A phenylalanine on one helix of the target, a protein adenylyltransferase, lay at the heart of this binding site, with other hydrophobic side chains nearby and charged ones around the rim. The binder was an 82-residue minibinder. All structures and effects on binding described here were predicted by computer, not measured at the bench.

Target sequence: MDAISTLKEHEKLIRQKFGVKRIGIFGSFARGEEREDSDLDVLVEFEEGQKTFDNYMDLKFYLEDLFGRDVDLVTEKALKRQLKDIIMKEVVYA

Starting binder: RRRKVDAKDAIRFLKQNPDEPVANLKEIIHQVIEQVDDEEELKIVVEYILETYGDSKEWIKALRKVLGEMNPSLFAFFERLL

Predicted starting complex, target first:
């Protein structure tokens, strides 16, 4: 399964259903280093006013069903300043 | 079919919202308490809020109001600790 290709196929629905502005993959899946038990690291930016607990959890569950594994869903504002540059160079956006 | 939201999910979301506007606090707390419907898991979340935001009058006021409305027995339990 190519995680970014799958994410791109669902991007329009994700934007409409969960109020997502942009969404990407980082971490081991972006580097091609994932293991069988690796979580999928997803970076998300919500549209203004759309970062709600309902949207966050619904998106997380949707992605977990889509990819068949646990998803670590991270919002862009939650990135620590020291890690932001590293992750932003690595992230692959849909 | 609904997947069960646990305390780890709720806490992960709360950790990602350190600068949430005061106007949104009640709605955030309401949604968390609504989706974390296992009382043992909810106790963990409420304890996290008290430990992390216990010095914030806005967070504590919102927590008391929403918990008192949605889970009065758990509210009474935690009110003794506040």
């Amino acid at each position: 399964m190519d995680a970014i290709s799958t994410l791109k196929e669902h991007e329009k629905l994700i934007r409409q259903k969960f109020g997502v502005k942009r969404i990407g993959i980082f971490g081991s899946f972006a580097r091609g280093e994932e293991r069988e038990d690796s979580d999928l690291d997803v970076l998300v930016e919500f549209e203004e006013g759309q970062k709600t607990f309902d949207n966050y959890m619904d998106l997380k569950f949707y992605l977990e069903d889509l990819f068949g594994r646990d998803v670590d869903l991270v919002t862009e504002k939650a990135l620590k300043r020291q890690l932001k540059d590293i992750i932003m160079k690595e992230v692959v956006y849909a | 079919r609904r997947r069960k939201v646990d305390a780890k999910d709720a806490i992960r979301f709360l950790k990602q919202n350190p600068d949430e506007p005061v106007a949104n606090l009640k709605e955030i707390i309401h949604q968390v308490i609504e989706q974390v419907d296992d009382e043992e898991e909810l106790k963990i979340v409420v304890e996290y809020i008290l430990e992390t935001y216990g010095d914030s009058k806005e967070w504590i006021k919102a927590l008391r109001k929403v918990l008192g409305e949605m889970n009065p027995s758990l509210f009474a339990f935690f009110e003794r600790l506040l």

Each variant was made from the best design so far and compared with it. Mutations were always in the binder; residues numbered above 50 below belong to the target.

## Variant 1: Asp9→Ile + Val32→Tyr

Asp9, on the binder's first helix, rested against target Met57; Val32, on the second, against Phe53. The pair was expected to hurt binding. Ile9 reached Phe53, Tyr56, Lys60 and Phe61, but Tyr32 made no lasting contact and binder Gln35 lost Phe53 and Asp54. The bulky tyrosine may have displaced the second helix.

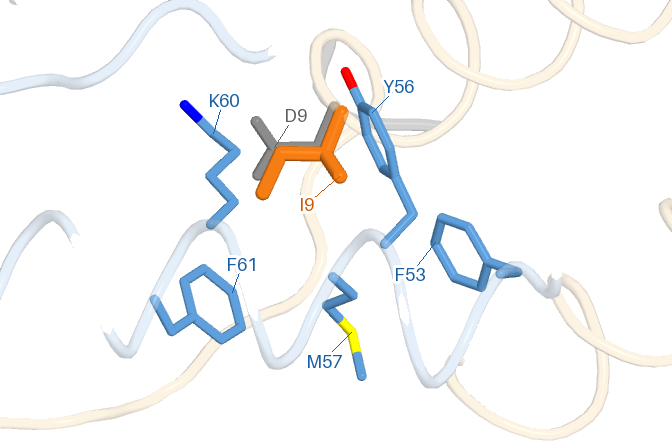
Asp9→Ile near target Phe53, Tyr56, Met57, Lys60 and Phe61, with the old side chain gray, the new orange and the target blue. The close-ups each come from a single predicted structure, whose polar contacts are dashed; a bond that most other predictions lack is treated as absent in the text.

## Variant 2: Gln31→Val

Gln31, on the second helix, touched target Thr52 and hydrogen-bonded to the backbone of Phe53. A weaker binder was expected. Valine contacted Phe53 but has no polar group, so the lost hydrogen bond was a likely cost.

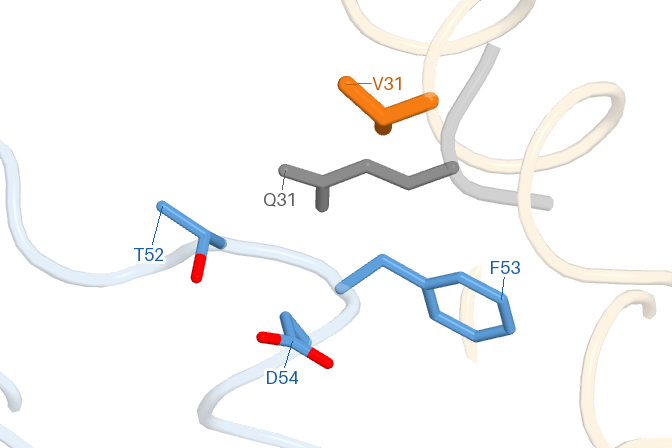
Gln31→Val beside target Thr52, Phe53 and Asp54.

## Variant 3: Arg3→Met + Glu20→Arg

Arg3, in the opening loop, lay against target Phe61, hydrogen-bonded to its backbone and formed salt bridges with Glu64 and Asp65. Glu20, in a later loop, grazed Lys51. This variant was expected to be a far weaker binder, and its position on the target was uncertain. Methionine cannot form salt bridges, and Arg20 might repel Lys51.

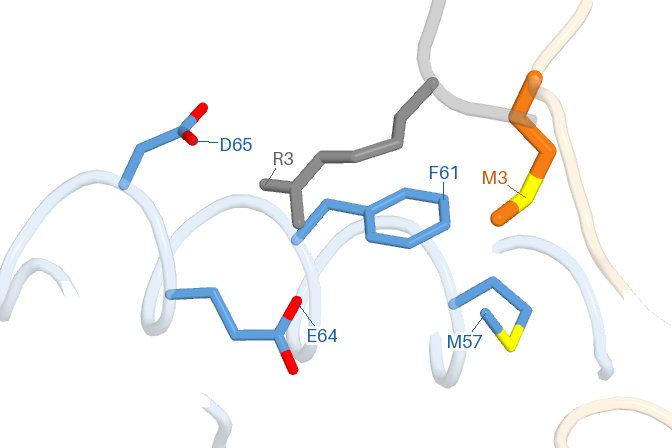
Arg3→Met, overlaid on the earlier pose, near target Phe61, Glu64 and Asp65.

## Variant 4: Ala10→Asp + Phe13→Tyr

On the first helix, Ala10 brushed target Phe53, while Phe13 nestled against Thr52, Phe53 and Tyr56. The mutations were expected to hurt greatly, and no reliable pose emerged. Both added polarity beside an aromatic patch, though this variant alone could not separate their effects.

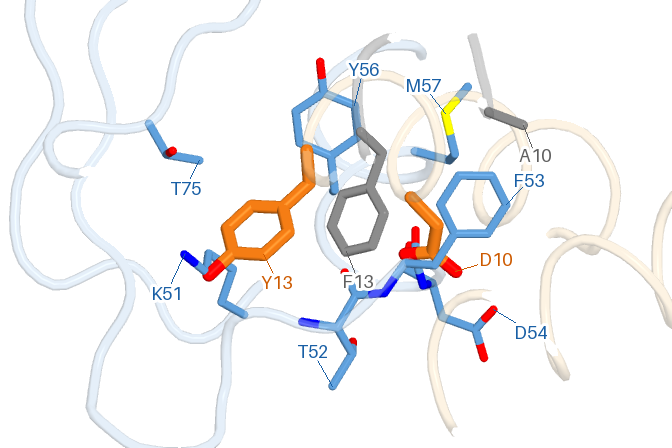
Phe13→Tyr + Ala10→Asp, overlaid on the earlier pose, near target Thr52, Phe53 and Tyr56.

## Variant 5: Arg3→Ile + Gln16→Met

Arg3 paired with the acidic rim. Gln16, on the first helix, hydrogen-bonded to target Tyr56, Thr75 and the backbone of Leu73 and Thr75, and touched Ala78. Much weaker binding was expected, with the placement unresolved. Neither hydrophobic replacement could plausibly sustain those polar bonds.

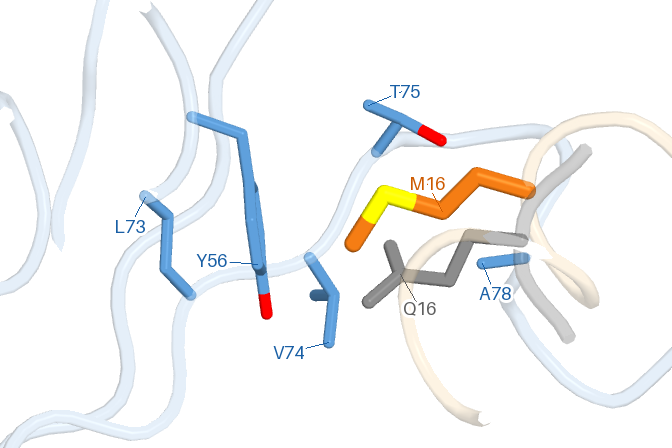
Gln16→Met near target Tyr56, Leu73, Thr75 and Ala78.

## Variant 6: Arg3→Leu + Phe13→Leu

Arg3 and Phe13 lay against target Phe61 and Phe53, respectively. Substituting leucine for both was expected to hurt badly. With no trustworthy pose, one could only suspect the missing charge, the missing ring, or both.

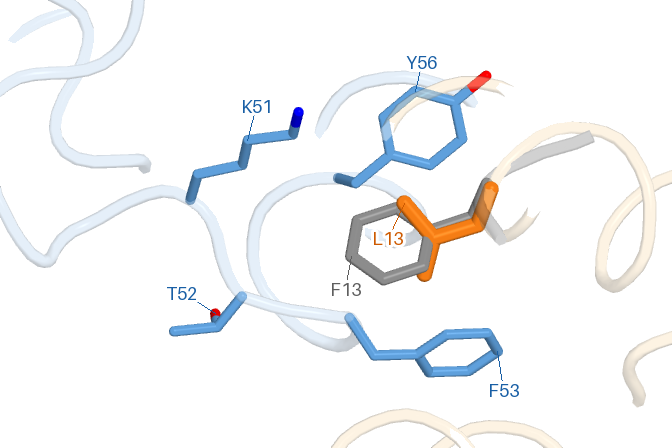
Phe13→Leu near target Lys51, Thr52, Phe53 and Tyr56.

## Variant 7: Arg3→Pro + Glu20→Asp

Arg3 bridged to target Glu64 and Asp65, whereas Glu20 hardly met Lys51. The result was expected to be a weaker binder, and its docking was uncertain. Asp20 preserved the charge, making proline, which is uncharged and constrains the backbone, the likelier cause.

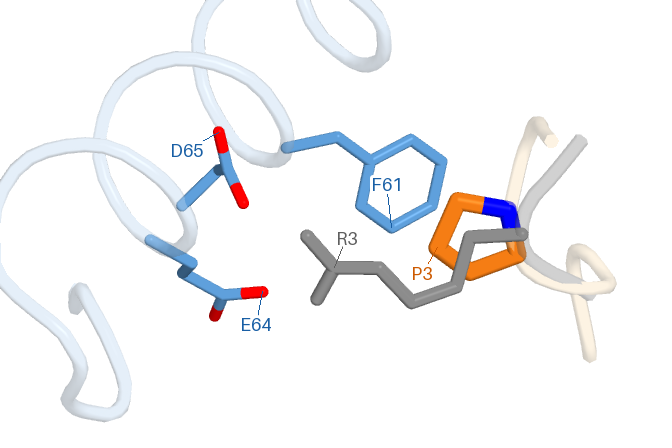
Arg3→Pro near target Phe61, Glu64 and Asp65.

## Variant 8: Glu20→Ala

Glu20 had only its glancing contact with target Lys51. Removing it was expected to make little difference. Ala20 made no steady contact, suggesting that the glutamate had contributed little.

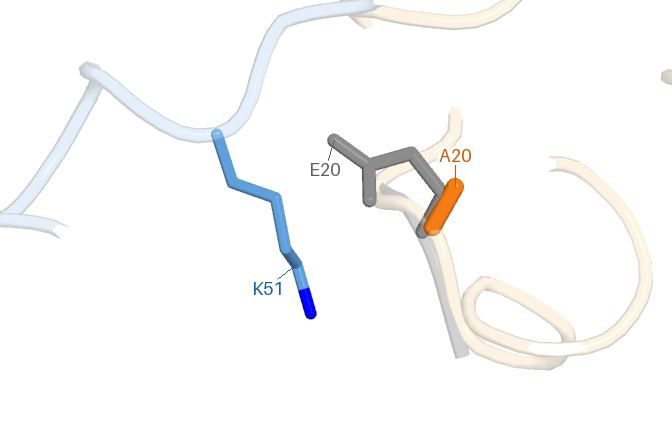
Glu20→Ala near target Lys51.

## Variant 9: Phe13→Tyr

Phe13 sat against target Thr52, Phe53 and Tyr56. Binding was expected to stay about the same, and the mutation was not kept. Tyrosine preserved that packing and added hydrogen bonds to the backbone of Lys51 and Phe53, perhaps only repaying the cost of stripping water from its hydroxyl. This tolerance implicated Asp10 in variant 4, alone or in combination.

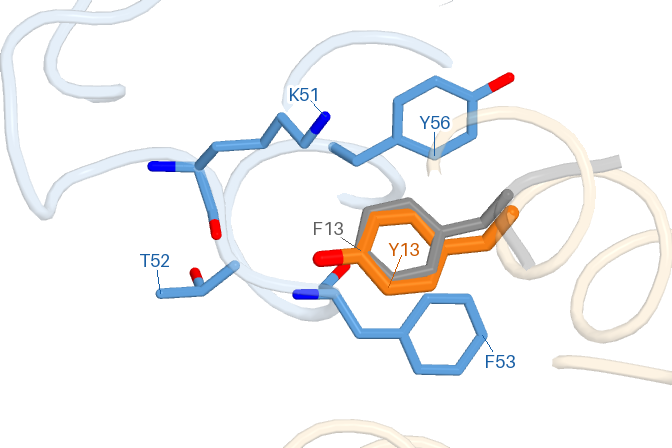
Phe13→Tyr beside target Lys51, Thr52, Phe53 and Tyr56.

## Variant 10: Asp9→Leu + Phe13→Ile

Asp9 touched target Met57, one helical turn from Phe13 and its aromatic partners. A far weaker binder was expected, without a dependable pose. Branched isoleucine may have replaced the flat ring poorly, although Leu9 could share the blame.

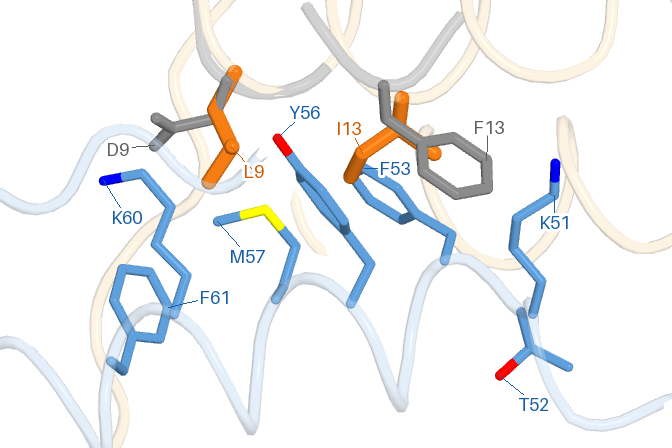
Phe13→Ile + Asp9→Leu, overlaid on the earlier pose, near target Phe53, Tyr56 and Met57.

## Variant 11: Ala10→Met + Phe13→Leu

Ala10 skimmed target Phe53, which Phe13 contacted more fully. These mutations were expected to hurt severely and left the binder's placement in doubt. The ring was again missing, and methionine may have been too large for alanine's space.

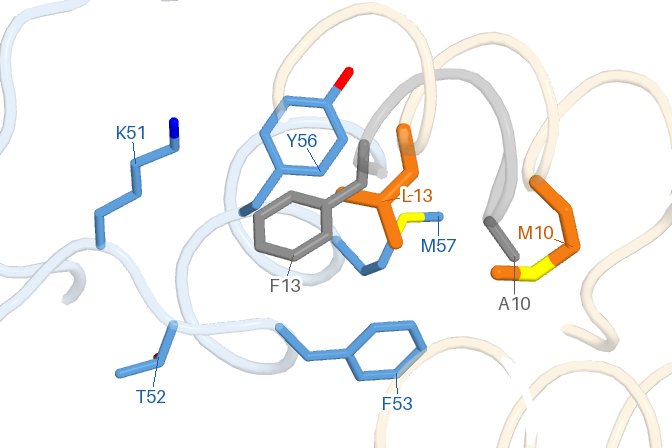
Phe13→Leu + Ala10→Met near target Phe53, Tyr56 and Met57.

## Variant 12: Asp9→Gly + Ala10→Glu

These helical neighbors faced target Met57 and Phe53, respectively. The variant was expected to bind far more weakly, and no convincing pose was found. Glycine may have loosened the helix, while glutamate would bring charge against a hydrophobic ring.

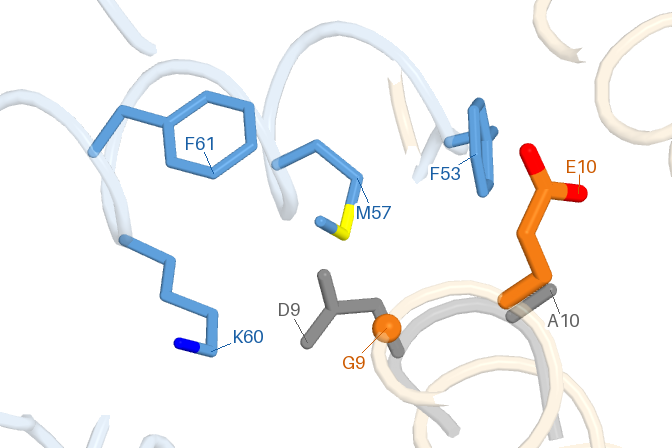
Asp9→Gly + Ala10→Glu near target Phe53, Met57, Lys60 and Phe61.

## Variant 13: Gln16→Asn

Gln16 hydrogen-bonded to target Tyr56 and the strand containing Leu73 and Thr75. Shortening it was expected to hurt, and the pose became uncertain. Asparagine offers the same amide on a chain one carbon shorter, so reach probably mattered.

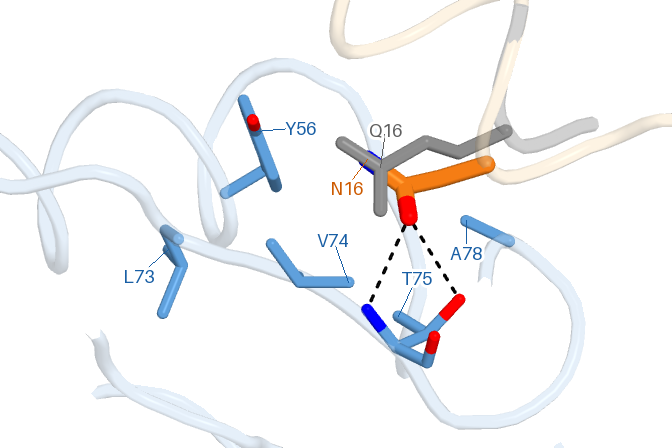
Gln16→Asn near target Tyr56, Leu73, Thr75 and Ala78.

## Variant 14: Gln16→Glu + Gln31→Glu

Both glutamines hydrogen-bonded to target backbone, Gln16 at Leu73 and Thr75, Gln31 at Phe53. A much weaker binder was expected, with no reliable placement. Glutamate keeps the length but cannot donate hydrogen bonds, and Glu31 might also repel Asp54.

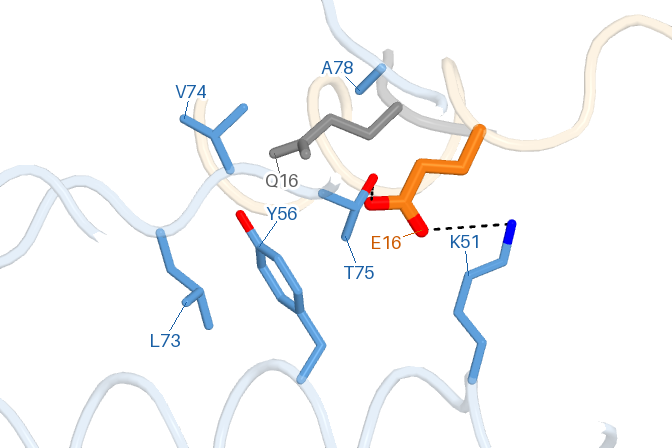
Gln16→Glu near target Tyr56, Leu73, Val74 and Thr75.

## Variant 15: Arg2→Lys

Arg2, in the opening loop, had no persistent target contact. The mutation was expected to help, and this variant became the best design so far. Lys2 made no lasting contact either, though binder Gln16 gained packing against target Thr75. The contacts did not clearly explain the gain.

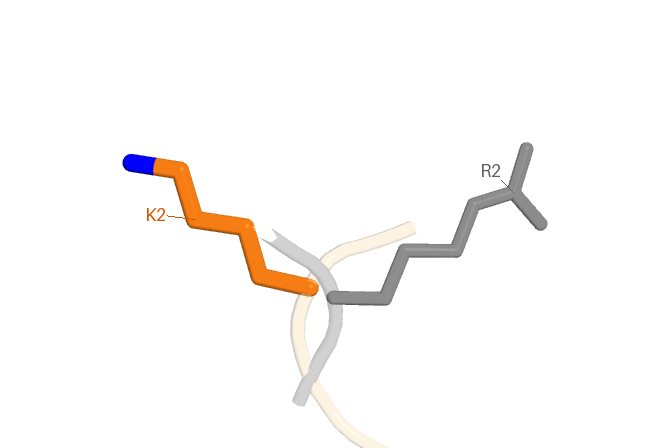
Arg2→Lys, with no target residue close enough to draw.

## Variant 16: Arg3→Phe + Gln35→Leu

Arg3 engaged target Phe61, Glu64 and Asp65; Gln35, on the second helix, touched Phe53 and hydrogen-bonded to Asp54. The pair was expected to hurt. Phe3 and Leu35 retained packing on Phe61 and Phe53, respectively, but lost the polar bonds, for which hydrophobic contact apparently could not compensate.

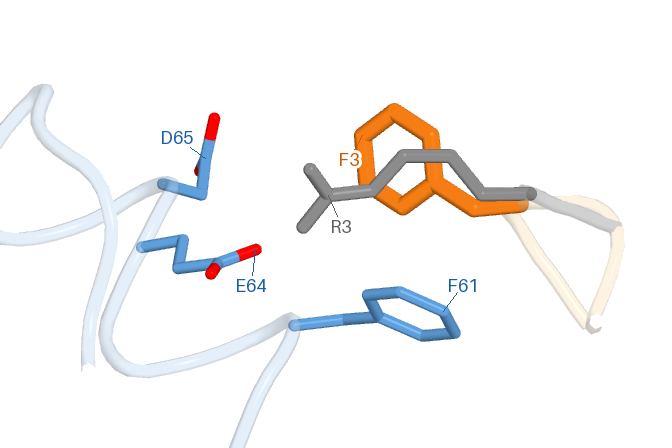
Arg3→Phe near target Phe61, Glu64 and Asp65.

## Variant 17: Val32→Ile + Gln35→Arg

Both original residues leaned on target Phe53, and Gln35 also bonded to Asp54. A stronger binder was expected, so both mutations joined Lys2 in the best design so far. Ile32 and Arg35 stayed against Phe53, and Arg35 formed salt bridges with Asp54 and Asp58, while binder Arg1 lost its bridge to Asp54. Arginine seemed suited to this boundary, with its stem by the ring and its charge by the acids, but isoleucine's extra bulk may also have helped.

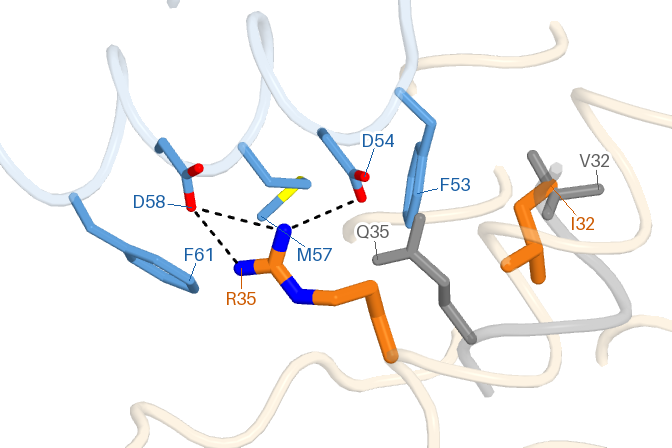
Gln35→Arg + Val32→Ile near target Phe53, Asp54 and Asp58.

## Variant 18: Asn17→Asp + Asp38→Ser

Asn17, in the loop after the first helix, touched and hydrogen-bonded to target Lys51; Asp38, in another loop, had no steady contact. The mutations were expected to help and were kept. Asp17 formed a salt bridge with Lys51, although binder Gln16 lost its hydrogen bonds to Tyr56 and Leu73. Charge pairing was the likeliest benefit, but an indirect effect of Ser38, which stayed off the target, could not be excluded.

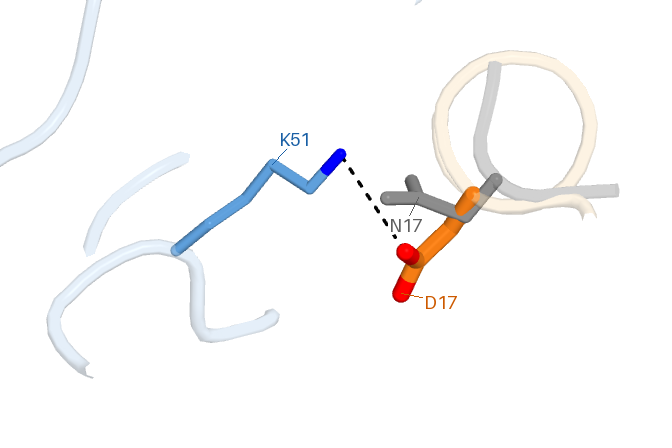
Asn17→Asp beside target Lys51.

## The best design overall

Variant 18 carried Arg2→Lys + Asn17→Asp + Val32→Ile + Gln35→Arg + Asp38→Ser and was expected to be a far stronger binder than the starting design.

Final binder: RKRKVDAKDAIRFLKQDPDEPVANLKEIIHQIIERVDSEEELKIVVEYILETYGDSKEWIKALRKVLGEMNPSLFAFFERLL

Its interface was modelled with confidence. Here Lys2 also formed a salt bridge with target Asp54, although binder Glu34 lay close to that same acid, a possible source of repulsion.

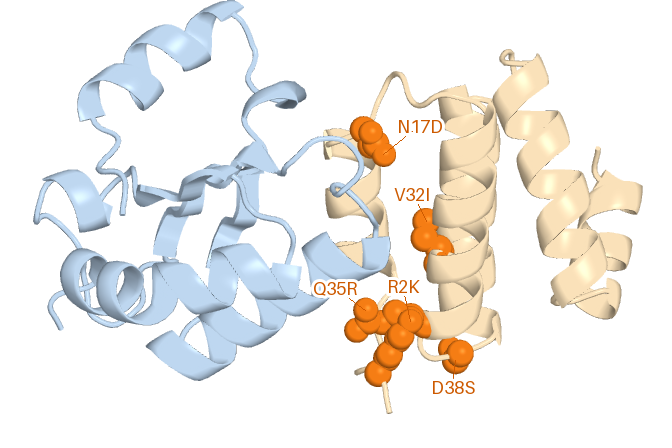
The final complex, with the target pale blue, the binder pale orange and side chains that differ from the start as orange spheres.

The predictions favored enclosing target Phe53 with an aromatic ring at binder position 13 and compact hydrophobic residues at 5, 10 and 32, though position 5 was never varied. They favored glutamine at 16 and 31, with the reach and chemistry to bond to target backbone. Around the rim they favored complementary charge: Arg3 for Asp65, Arg35 for Asp54 and Asp58, and Asp17 for Lys51. The untested Arg12 likewise paired with Asp72.

The predictions argued against removing the charge at 3, replacing the ring at 13 with an aliphatic chain, placing acidic or long side chains at 10, and putting a large ring at 32. Those warnings came from paired mutations and so remained inferences. Overall, the predictions favored keeping the aromatic center and its hydrogen bonds while matching the charges around it.